Shaping a minibinder against an IS200/IS605 family transposase

Our target is an IS200/IS605 family transposase from unclassified Candidatus Dependentiae, possibly just one domain of it: MYSKLYYHVVWKTKNKEPNIKNEFKKDLYLYIGQIIKTKGWHLIAIGGIENHVHILVQIEPQNTVSDLVCKIKSNSSRFIKLNFDPNFAWQEGYGVLTIDRHSVKRIKNYILNQEEHHKINI

We start from this minibinder of 74 residues: DDPMSDEEFEAFLKMYGSESVRDLLIRLIRMARRALRAKDLSKEEAEDLQQMLSNLEKMAPEYLEQLEEEEEEE

Folding the sequences together gives this model.
């Protein structure tokens, strides 16, 4: 079966608290990447600033975005609480858009440059 | 669609890490081991973490031994 299902997914910290601190942000992104790899999904990009995370991910037709987000949030919040911030929490809910295969590189670049985009708004 | 290969995952680690792939893998293993010791893991969460740890350790077995030796020298 041929399948190229790409999703741009975004979720936030609880109450938009800016508590994805730079000291652990890279470790968090690496940990999310490993969750995704272990589940057999394909992470194309991850990025964000202190109050949200973006991913671009490829999954198979039998997978759901809701299950993907649930597993990422559960495992990553535990990781943050145990290692960095015991009060950390994600906001309930997420945003998702389907991405056509010809837009994948453009959306990847957008996600990887999230901090740069937000520096201009200071 | 195929799962991310070890080579693709190593490229991902290098994109997001400022250190060698060896050191990134070791840090991921330490983080996964710490998470696995949590008392309130569901069965599914524990299985996911154990699979993650197994995959990481297959990629880095020689790195783990070298790191442990270096830490003992401290």
């Amino acid at each position: 079966m041929y399948s190229k299902l790409y999703y741009h997914v975004v979720w936030k910290t609880k109450n938009k608290e800016p508590n994805i601190k730079n000291e652990f942000k890279k470790d968090l992104y690496l940990y999310i990447g490993q969750i995704i790899k272990t589940k057999g999904w394909h992470l194309i990009a991850i990025g964000g600033i202190e109050n949200h995370v973006h991913i671009l991910v490829q999954i198979e037709p039998q997978n759901t975005v809701s299950d993907l987000v649930c597993k990422i949030k559960s495992n990553s919040s535990r990781f943050i609480k145990l290692n960095f911030d015991p009060n950390f929490a994600w906001q309930e809910g997420y945003g998702v858009l389907t991405i056509d295969r010809h837009s994948v590189k453009r959306i990847k670049n957008y996600i990887l440059n999230q901090e740069e985009h937000h520096k201009i708004n200071i | 669609d195929d799962p991310m290969s070890d080579e693709e995952f190593e490229a991902f680690l290098k994109m997001y890490g400022s250190e060698s792939v060896r050191d990134l893998l070791i840090r991921l293993i330490r983080m996964a081991r710490r998470a696995l010791r949590a008392k309130d893991l569901s069965k599914e969460e524990a299985e996911d973490l154990q699979q993650m740890l197994s995959n990481l350790e297959k990629m880095a077995p020689e790195y783990l031994e070298q790191l442990e030796e270096e830490e003992e020298e401290e």

The site is mostly helical. One stretch of the target runs from K26 to K39 and another from K71 to N83, with strand residues such as H42, L43 and I46 nearby. Nothing here has been made or tested, so every structure and binding effect is a computed prediction. We compare each variant with the best design so far, which we call the reference.

We begin with Y16F in the binder's first helix, plus E45K and Q51R in its third. The starting design has no reliable pose, so we cannot say what the old residues touch. Compared with the reference, this variant shows a predicted loss of affinity. It has no reliable pose either, leaving no contacts to explain the result.

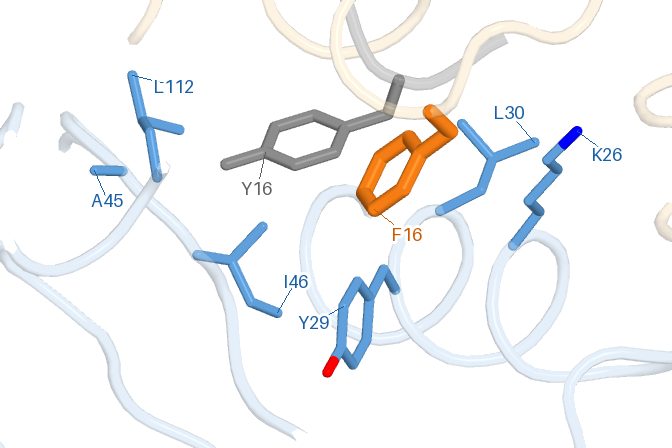
Y16F is shown near target Y29, L30 and I46, with the old side chain in gray, the new one in orange and the target's residues in blue. Dashes in these pictures mark polar contacts in a single prediction; some don't hold up in repeat predictions, and the text doesn't count them.

Again from the start, we take L24V and A35E in the second helix and A46R in the third. Computationally, this binder compares very favorably with the reference, and it takes over that role with all three changes. Now we have a pose to read. V24 rests on target L30, while R46 makes no lasting contact. E35 hydrogen-bonds to target Y31, forms a salt bridge with R78, and lies against Y31, F79 and L82. Its mix of polar and nonpolar contacts looks like an anchor, though we cannot divide the credit.

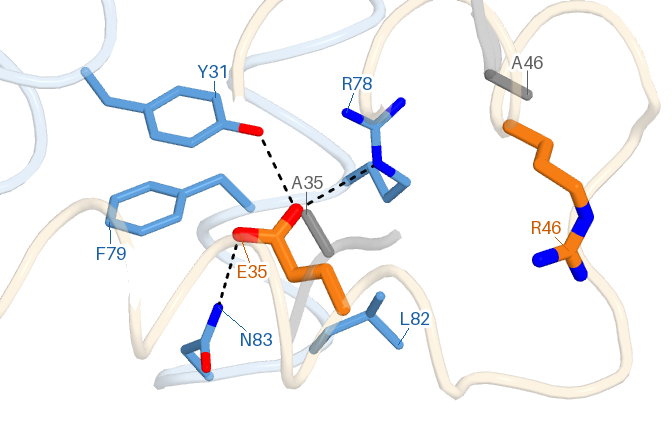
A35E and A46R are shown with target Y31, R78, F79, L82 and N83.

Next come F9V, L13D and M15E, all in the first helix. F9 lies against target G33, L13 against L30, and M15 grazes L112. Set against the reference, the variant's predicted binding is inferior. None of the new side chains keeps a steady contact, and binder Y16 leaves target Y29. Shrinking or charging these hydrophobic residues probably costs more than a new salt bridge, from binder E19 to target K26, returns.

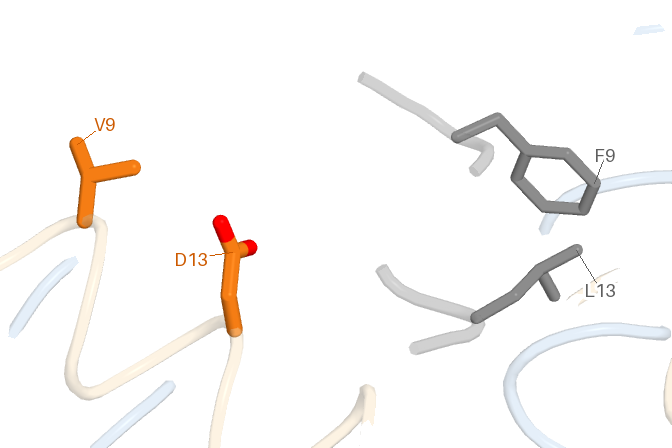
F9V and L13D are shown with the old binder laid onto the new pose and no target residue close enough to draw.

Now consider D2E and P3D in the binder's opening loop, together with E45D. The old residues only brush target Q58, H42 and R78, respectively. Relative to the reference, we see a predicted drop in affinity. E2 has no steady partner, and D3 still just brushes target H42. D45 gains a hydrogen bond to target S74 and a salt bridge with R78, so the contacts alone do not explain the drop.

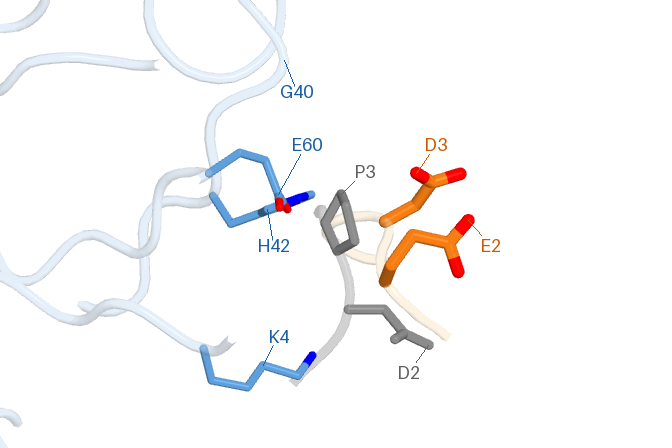
D2E and P3D are shown with target K4, G40, H42 and E60.

E8D shortens a first-helix side chain that has no steady contact. In the computation, this binder performs comparably to the reference, which stays as it is. D8 merely grazes target H42. The opening loop gains contacts with target G40 and W41 while binder M31 loses N83 and F84, and these shifts may cancel.

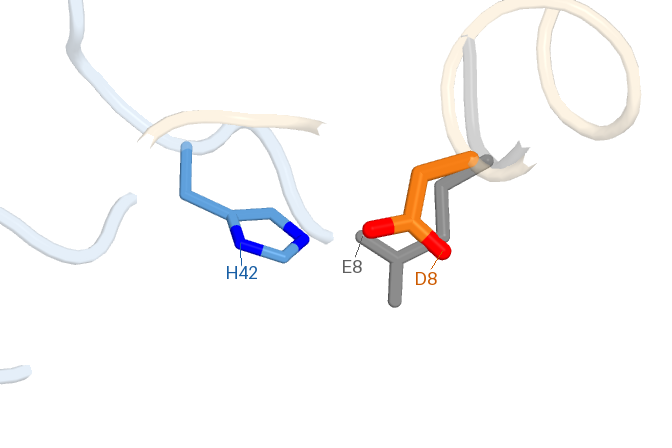
E8D is shown beside target H42.

L28N replaces a second-helix leucine that rests on target L30. Its modelled binding falls below that of the reference. N28 still touches target L30 and adds a hydrogen bond to D27. The likely lesson is that burying a polar amide carries a cost that the hydrogen bond does not repay.

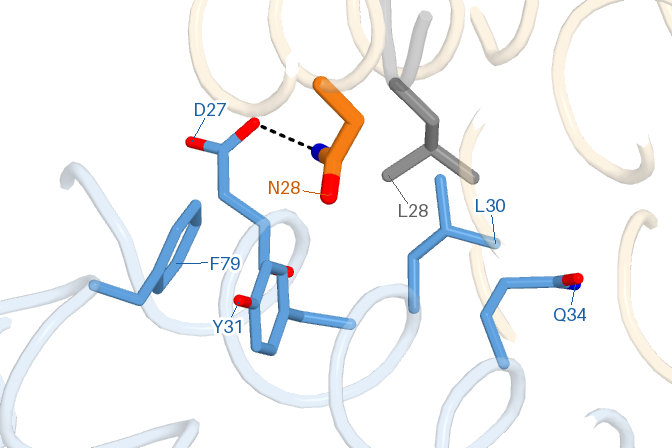
L28N is shown with target D27, L30, Y31, Q34 and F79.

E45R reverses the charge of a residue that grazes target R78. Compared with the reference, the binder is predicted to lose affinity. R45 lies against target R78, putting positive beside positive, and repulsion is the probable cause. Elsewhere, binder E35 loses its hydrogen bond to target Y31, and E44 its salt bridge with K71.

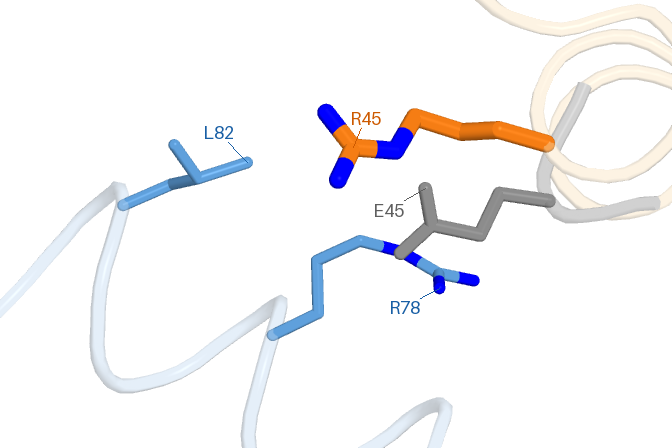
E45R is shown with target R78 and L82.

We turn to D1N, Y16F and L28E. D1 lightly touches target Y6 and R101, Y16 rests on Y29, and L28 on L30. Computationally, this binder compares very unfavorably with the reference, and no reliable pose remains. A charge at position 28 is a plausible culprit, given the asparagine result, but the other changes may contribute.

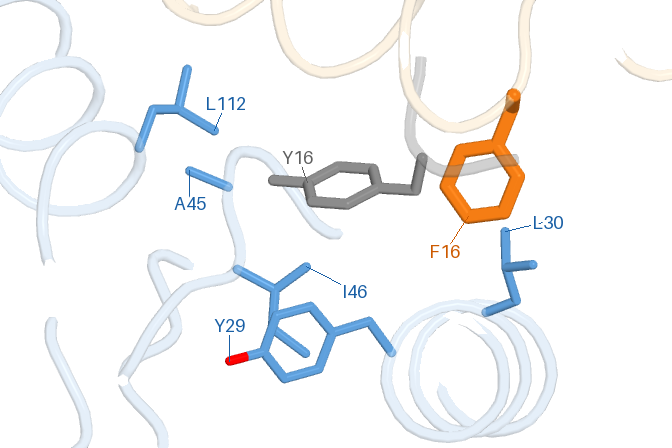
Y16F is shown near target Y29, L30 and I46, with the variant laid onto the earlier design's pose.

Here is E45D by itself, shortening the glutamate that grazes target R78. Its predicted binding is superior to the reference's, so D45 is carried forward. The aspartate forms a salt bridge with target R78 and a hydrogen bond to S74, apparently because the shorter chain places the charge better. This also suggests that D2E, P3D or both were the burden in the earlier combination.

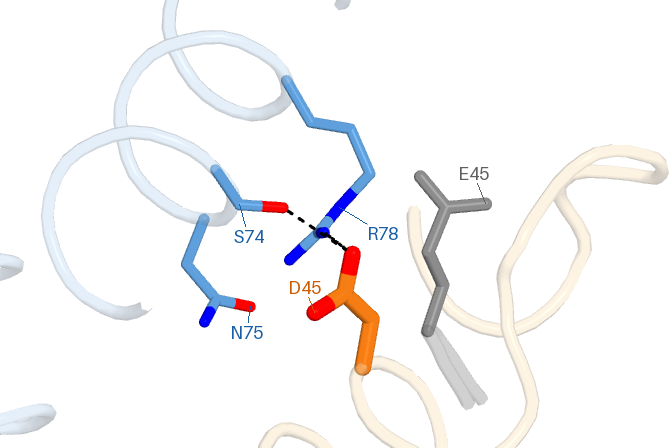
E45D is shown with target S74, N75 and R78.

Next we pair E8S with F9W. In the new reference, E8 forms a salt bridge with target K108, and F9 nestles among Y29, L30, L43 and I46. The pair brings a predicted loss of affinity. S8 makes no steady contact, and W9 sits instead against target L30, G33, Q34 and K37. Binder M4 also loses its backbone hydrogen bond to target L43. The missing charge or the bulkier ring could be responsible.

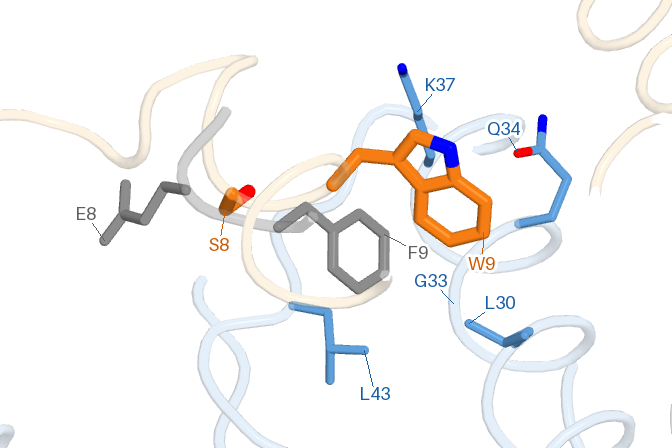
F9W and E8S are shown with target L30, G33, Q34, K37 and L43, the old binder laid onto the new pose.

Now take M4L and E35R. M4, in the opening loop, bonds backbone to backbone with target L43 and touches I44 and L112, while E35 holds target Y31 and R78. In the model, this binder fares far worse than the reference. L4 keeps the backbone bond, but R35 gives up those partners for hydrogen bonds to target N83 and the backbone of L82. Reversing the charge near target R78 is the likelier problem, though it is not isolated.

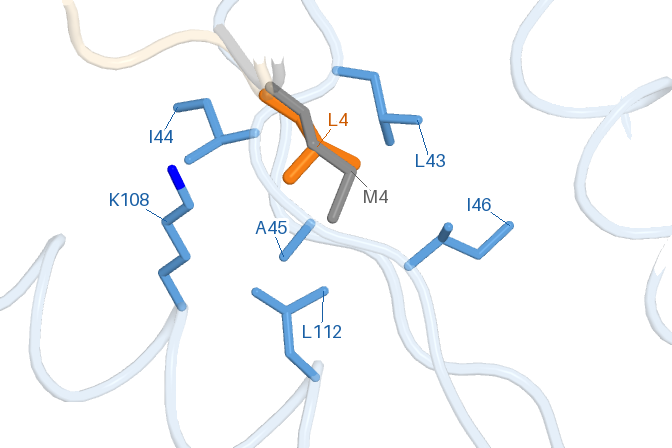
M4L is shown with target L43, I44, A45, I46, K108 and L112.

D6E and E8I both alter the first helix, where D6 brushes target K37 and E8 pairs with K108. Against the reference, predicted binding is greatly inferior. E6 finds no steady partner, and I8 trades the salt bridge for packing on target I44 and A45. Binder P3 and M4 lose contacts too, so the added hydrophobic contact may come at the expense of the loop's fit.

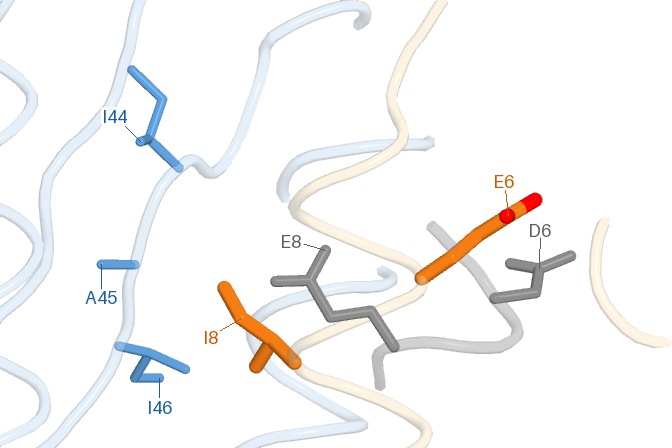
E8I and D6E are shown with target I44, A45 and I46, the old binder laid onto the new pose.

We move to L13Y, L28Q and E35M. L13 touches target K26, Y29 and L30, L28 touches L30, Y31 and F79, and E35 has its usual partners. This variant shows lower predicted affinity than the reference. Y13 and Q28 both keep target L30 and hydrogen-bond to Q34 and the D27 backbone, respectively, but shed their aromatic neighbors. M35 lies against target R78, F79 and L82 without the salt bridge or hydrogen bond. Each change plausibly gives up something useful.

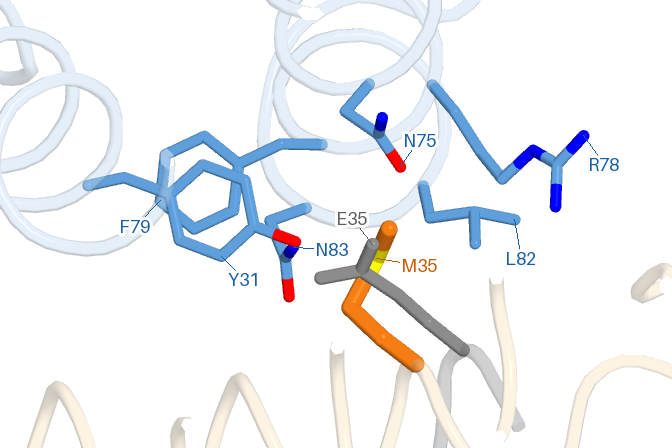
E35M is shown with target Y31, N75, R78, F79, L82 and N83.

P3S and N55T lie far apart in the sequence. P3 rests on target H42, and N55, in the third helix, grazes T38. Computationally, the binder compares favorably with the reference and replaces it, keeping both changes. S3 now touches target G40 and T55 touches K37. The pose shifts: binder D2 gains hydrogen bonds to target H42 and Q58, while M4 loses its bond to L43 and E8 its bridge to K108. Removing proline may let the loop settle differently, but neither change is tested alone.

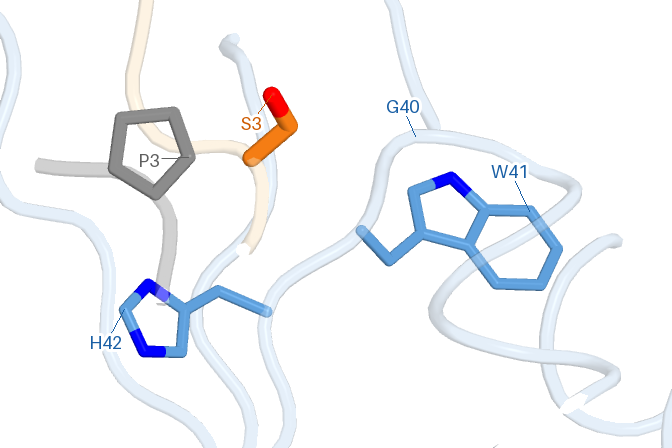
P3S is shown with target G40, W41 and H42, the old binder laid onto the new pose.

Next are Y16L and E35R. Y16 now lies against target Y29, L30 and I46 and hydrogen-bonds to the I46 backbone, while E35 still holds Y31 and R78. Predicted binding is weaker than the reference's, and the pose is different. L16 touches target K26 and Y29 and has no hydroxyl to offer. R35 again turns to target L82. Both positions lose polar contacts, which probably contributes.

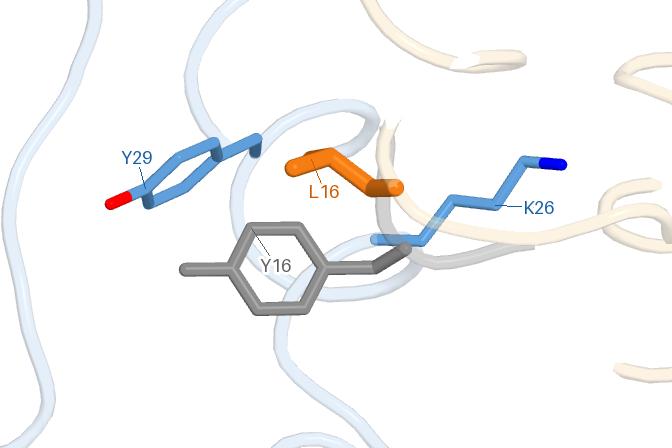
Y16L is shown with target K26 and Y29, the old binder laid onto the new pose.

F9W returns, this time with E35D. F9 currently rests on target Q34 and K37, and E35 bridges to R78. Compared with the reference, the predicted loss of affinity is large. W9 keeps its neighbors and adds target G33. D35 hydrogen-bonds to target Y31 and N83 but loses R78 and F79. Aspartate may simply be too short here, although the tryptophan could share the blame.

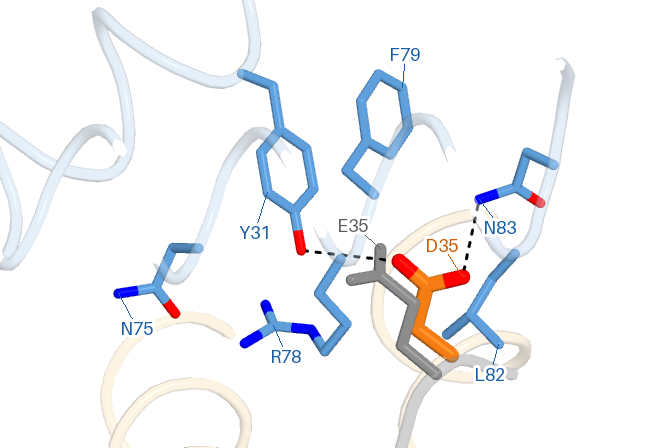
E35D is shown with target Y31, N75, R78, F79, L82 and N83.

Consider E35F with L49F, in the second and third helices. Both old residues contact target R78, E35 through its charge and L49 by packing. The computed binding compares very poorly with the reference. F49 still rests on target R78, and F35 covers Y31, F79 and L82, but the salt bridge and hydrogen bond are gone. Binder D45 also loses target S74. Nonpolar contact seems insufficient at position 35, though crowding by F49 is possible too.

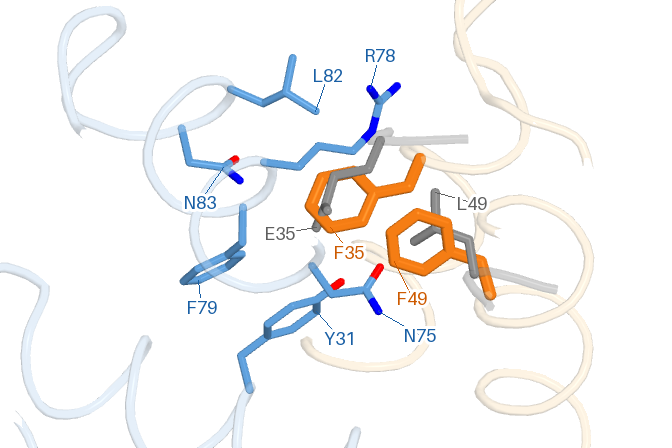
E35F and L49F are shown with target Y31, N75, R78, F79, L82 and N83.

Now we combine D2K and A32L. D2 hydrogen-bonds to target H42 and Q58 but sits near the like charge of E60, and A32, in the second helix, has no steady contact. Predicted binding is superior to the reference's, and both changes are kept. K2 retains the backbone bond to target H42 and adds hydrogen bonds with target S3 and E60. L32 reaches target Y31. Relief of repulsion and added packing could each help.

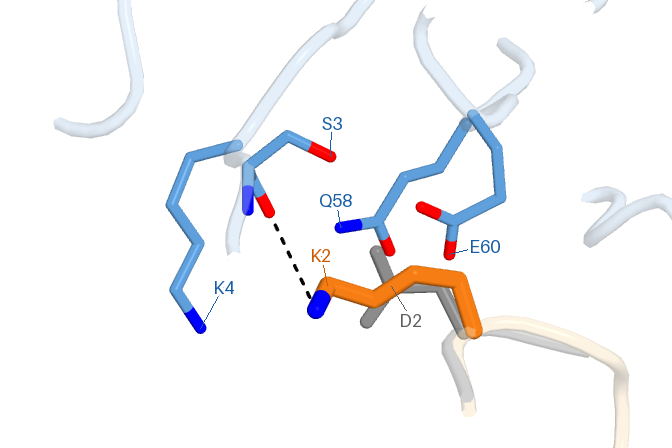
D2K is shown with target S3, K4, Q58 and E60.

That variant is the best overall, with a confidently modelled interface and far better predicted binding than the start. It carries D2K, P3S, L24V, A32L, A35E, E45D, A46R and N55T: DKSMSDEEFEAFLKMYGSESVRDVLIRLIRMLRRELRAKDLSKEDREDLQQMLSTLEKMAPEYLEQLEEEEEEE

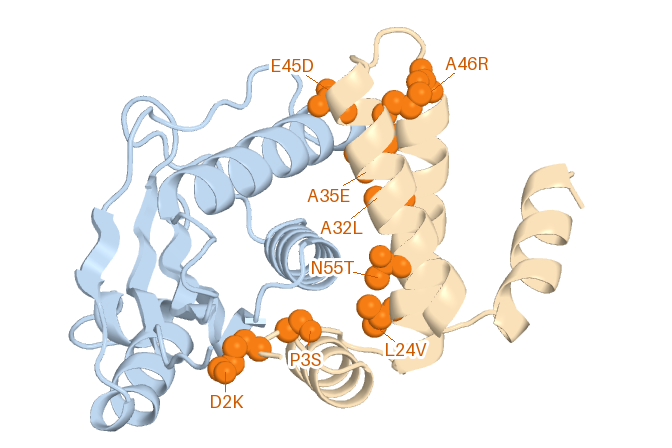
The whole final complex is shown with the target in pale blue, the binder in pale orange and side chains that differ from the start as orange spheres.

So what does this target want? Around target R78, the predictions favor acids of the right length: glutamate at binder position 35, which also engages Y31, and aspartate at 45. Every replacement of E35 fares worse, though always alongside other changes. Binder E44 and D48 extend this acidic face toward target K71 and K39, but are never varied.

Around target Y29, L30 and Q34, the predictions favor hydrophobic and aromatic side chains: binder F9, L28 and Y16, whose hydroxyl can reach the target backbone, with V24 and the unvaried F12 in support. More tentatively, they favor L32 against target Y31, T55 near T38, and an opening loop with K2 and S3 that hydrogen-bonds along target W41 and H42.

They argue against positive charge facing target R78, polar residues at binder position 28, and stripping hydrophobic side chains from the first helix. They also caution us that a new hydrogen bond need not make up for the packing it replaces.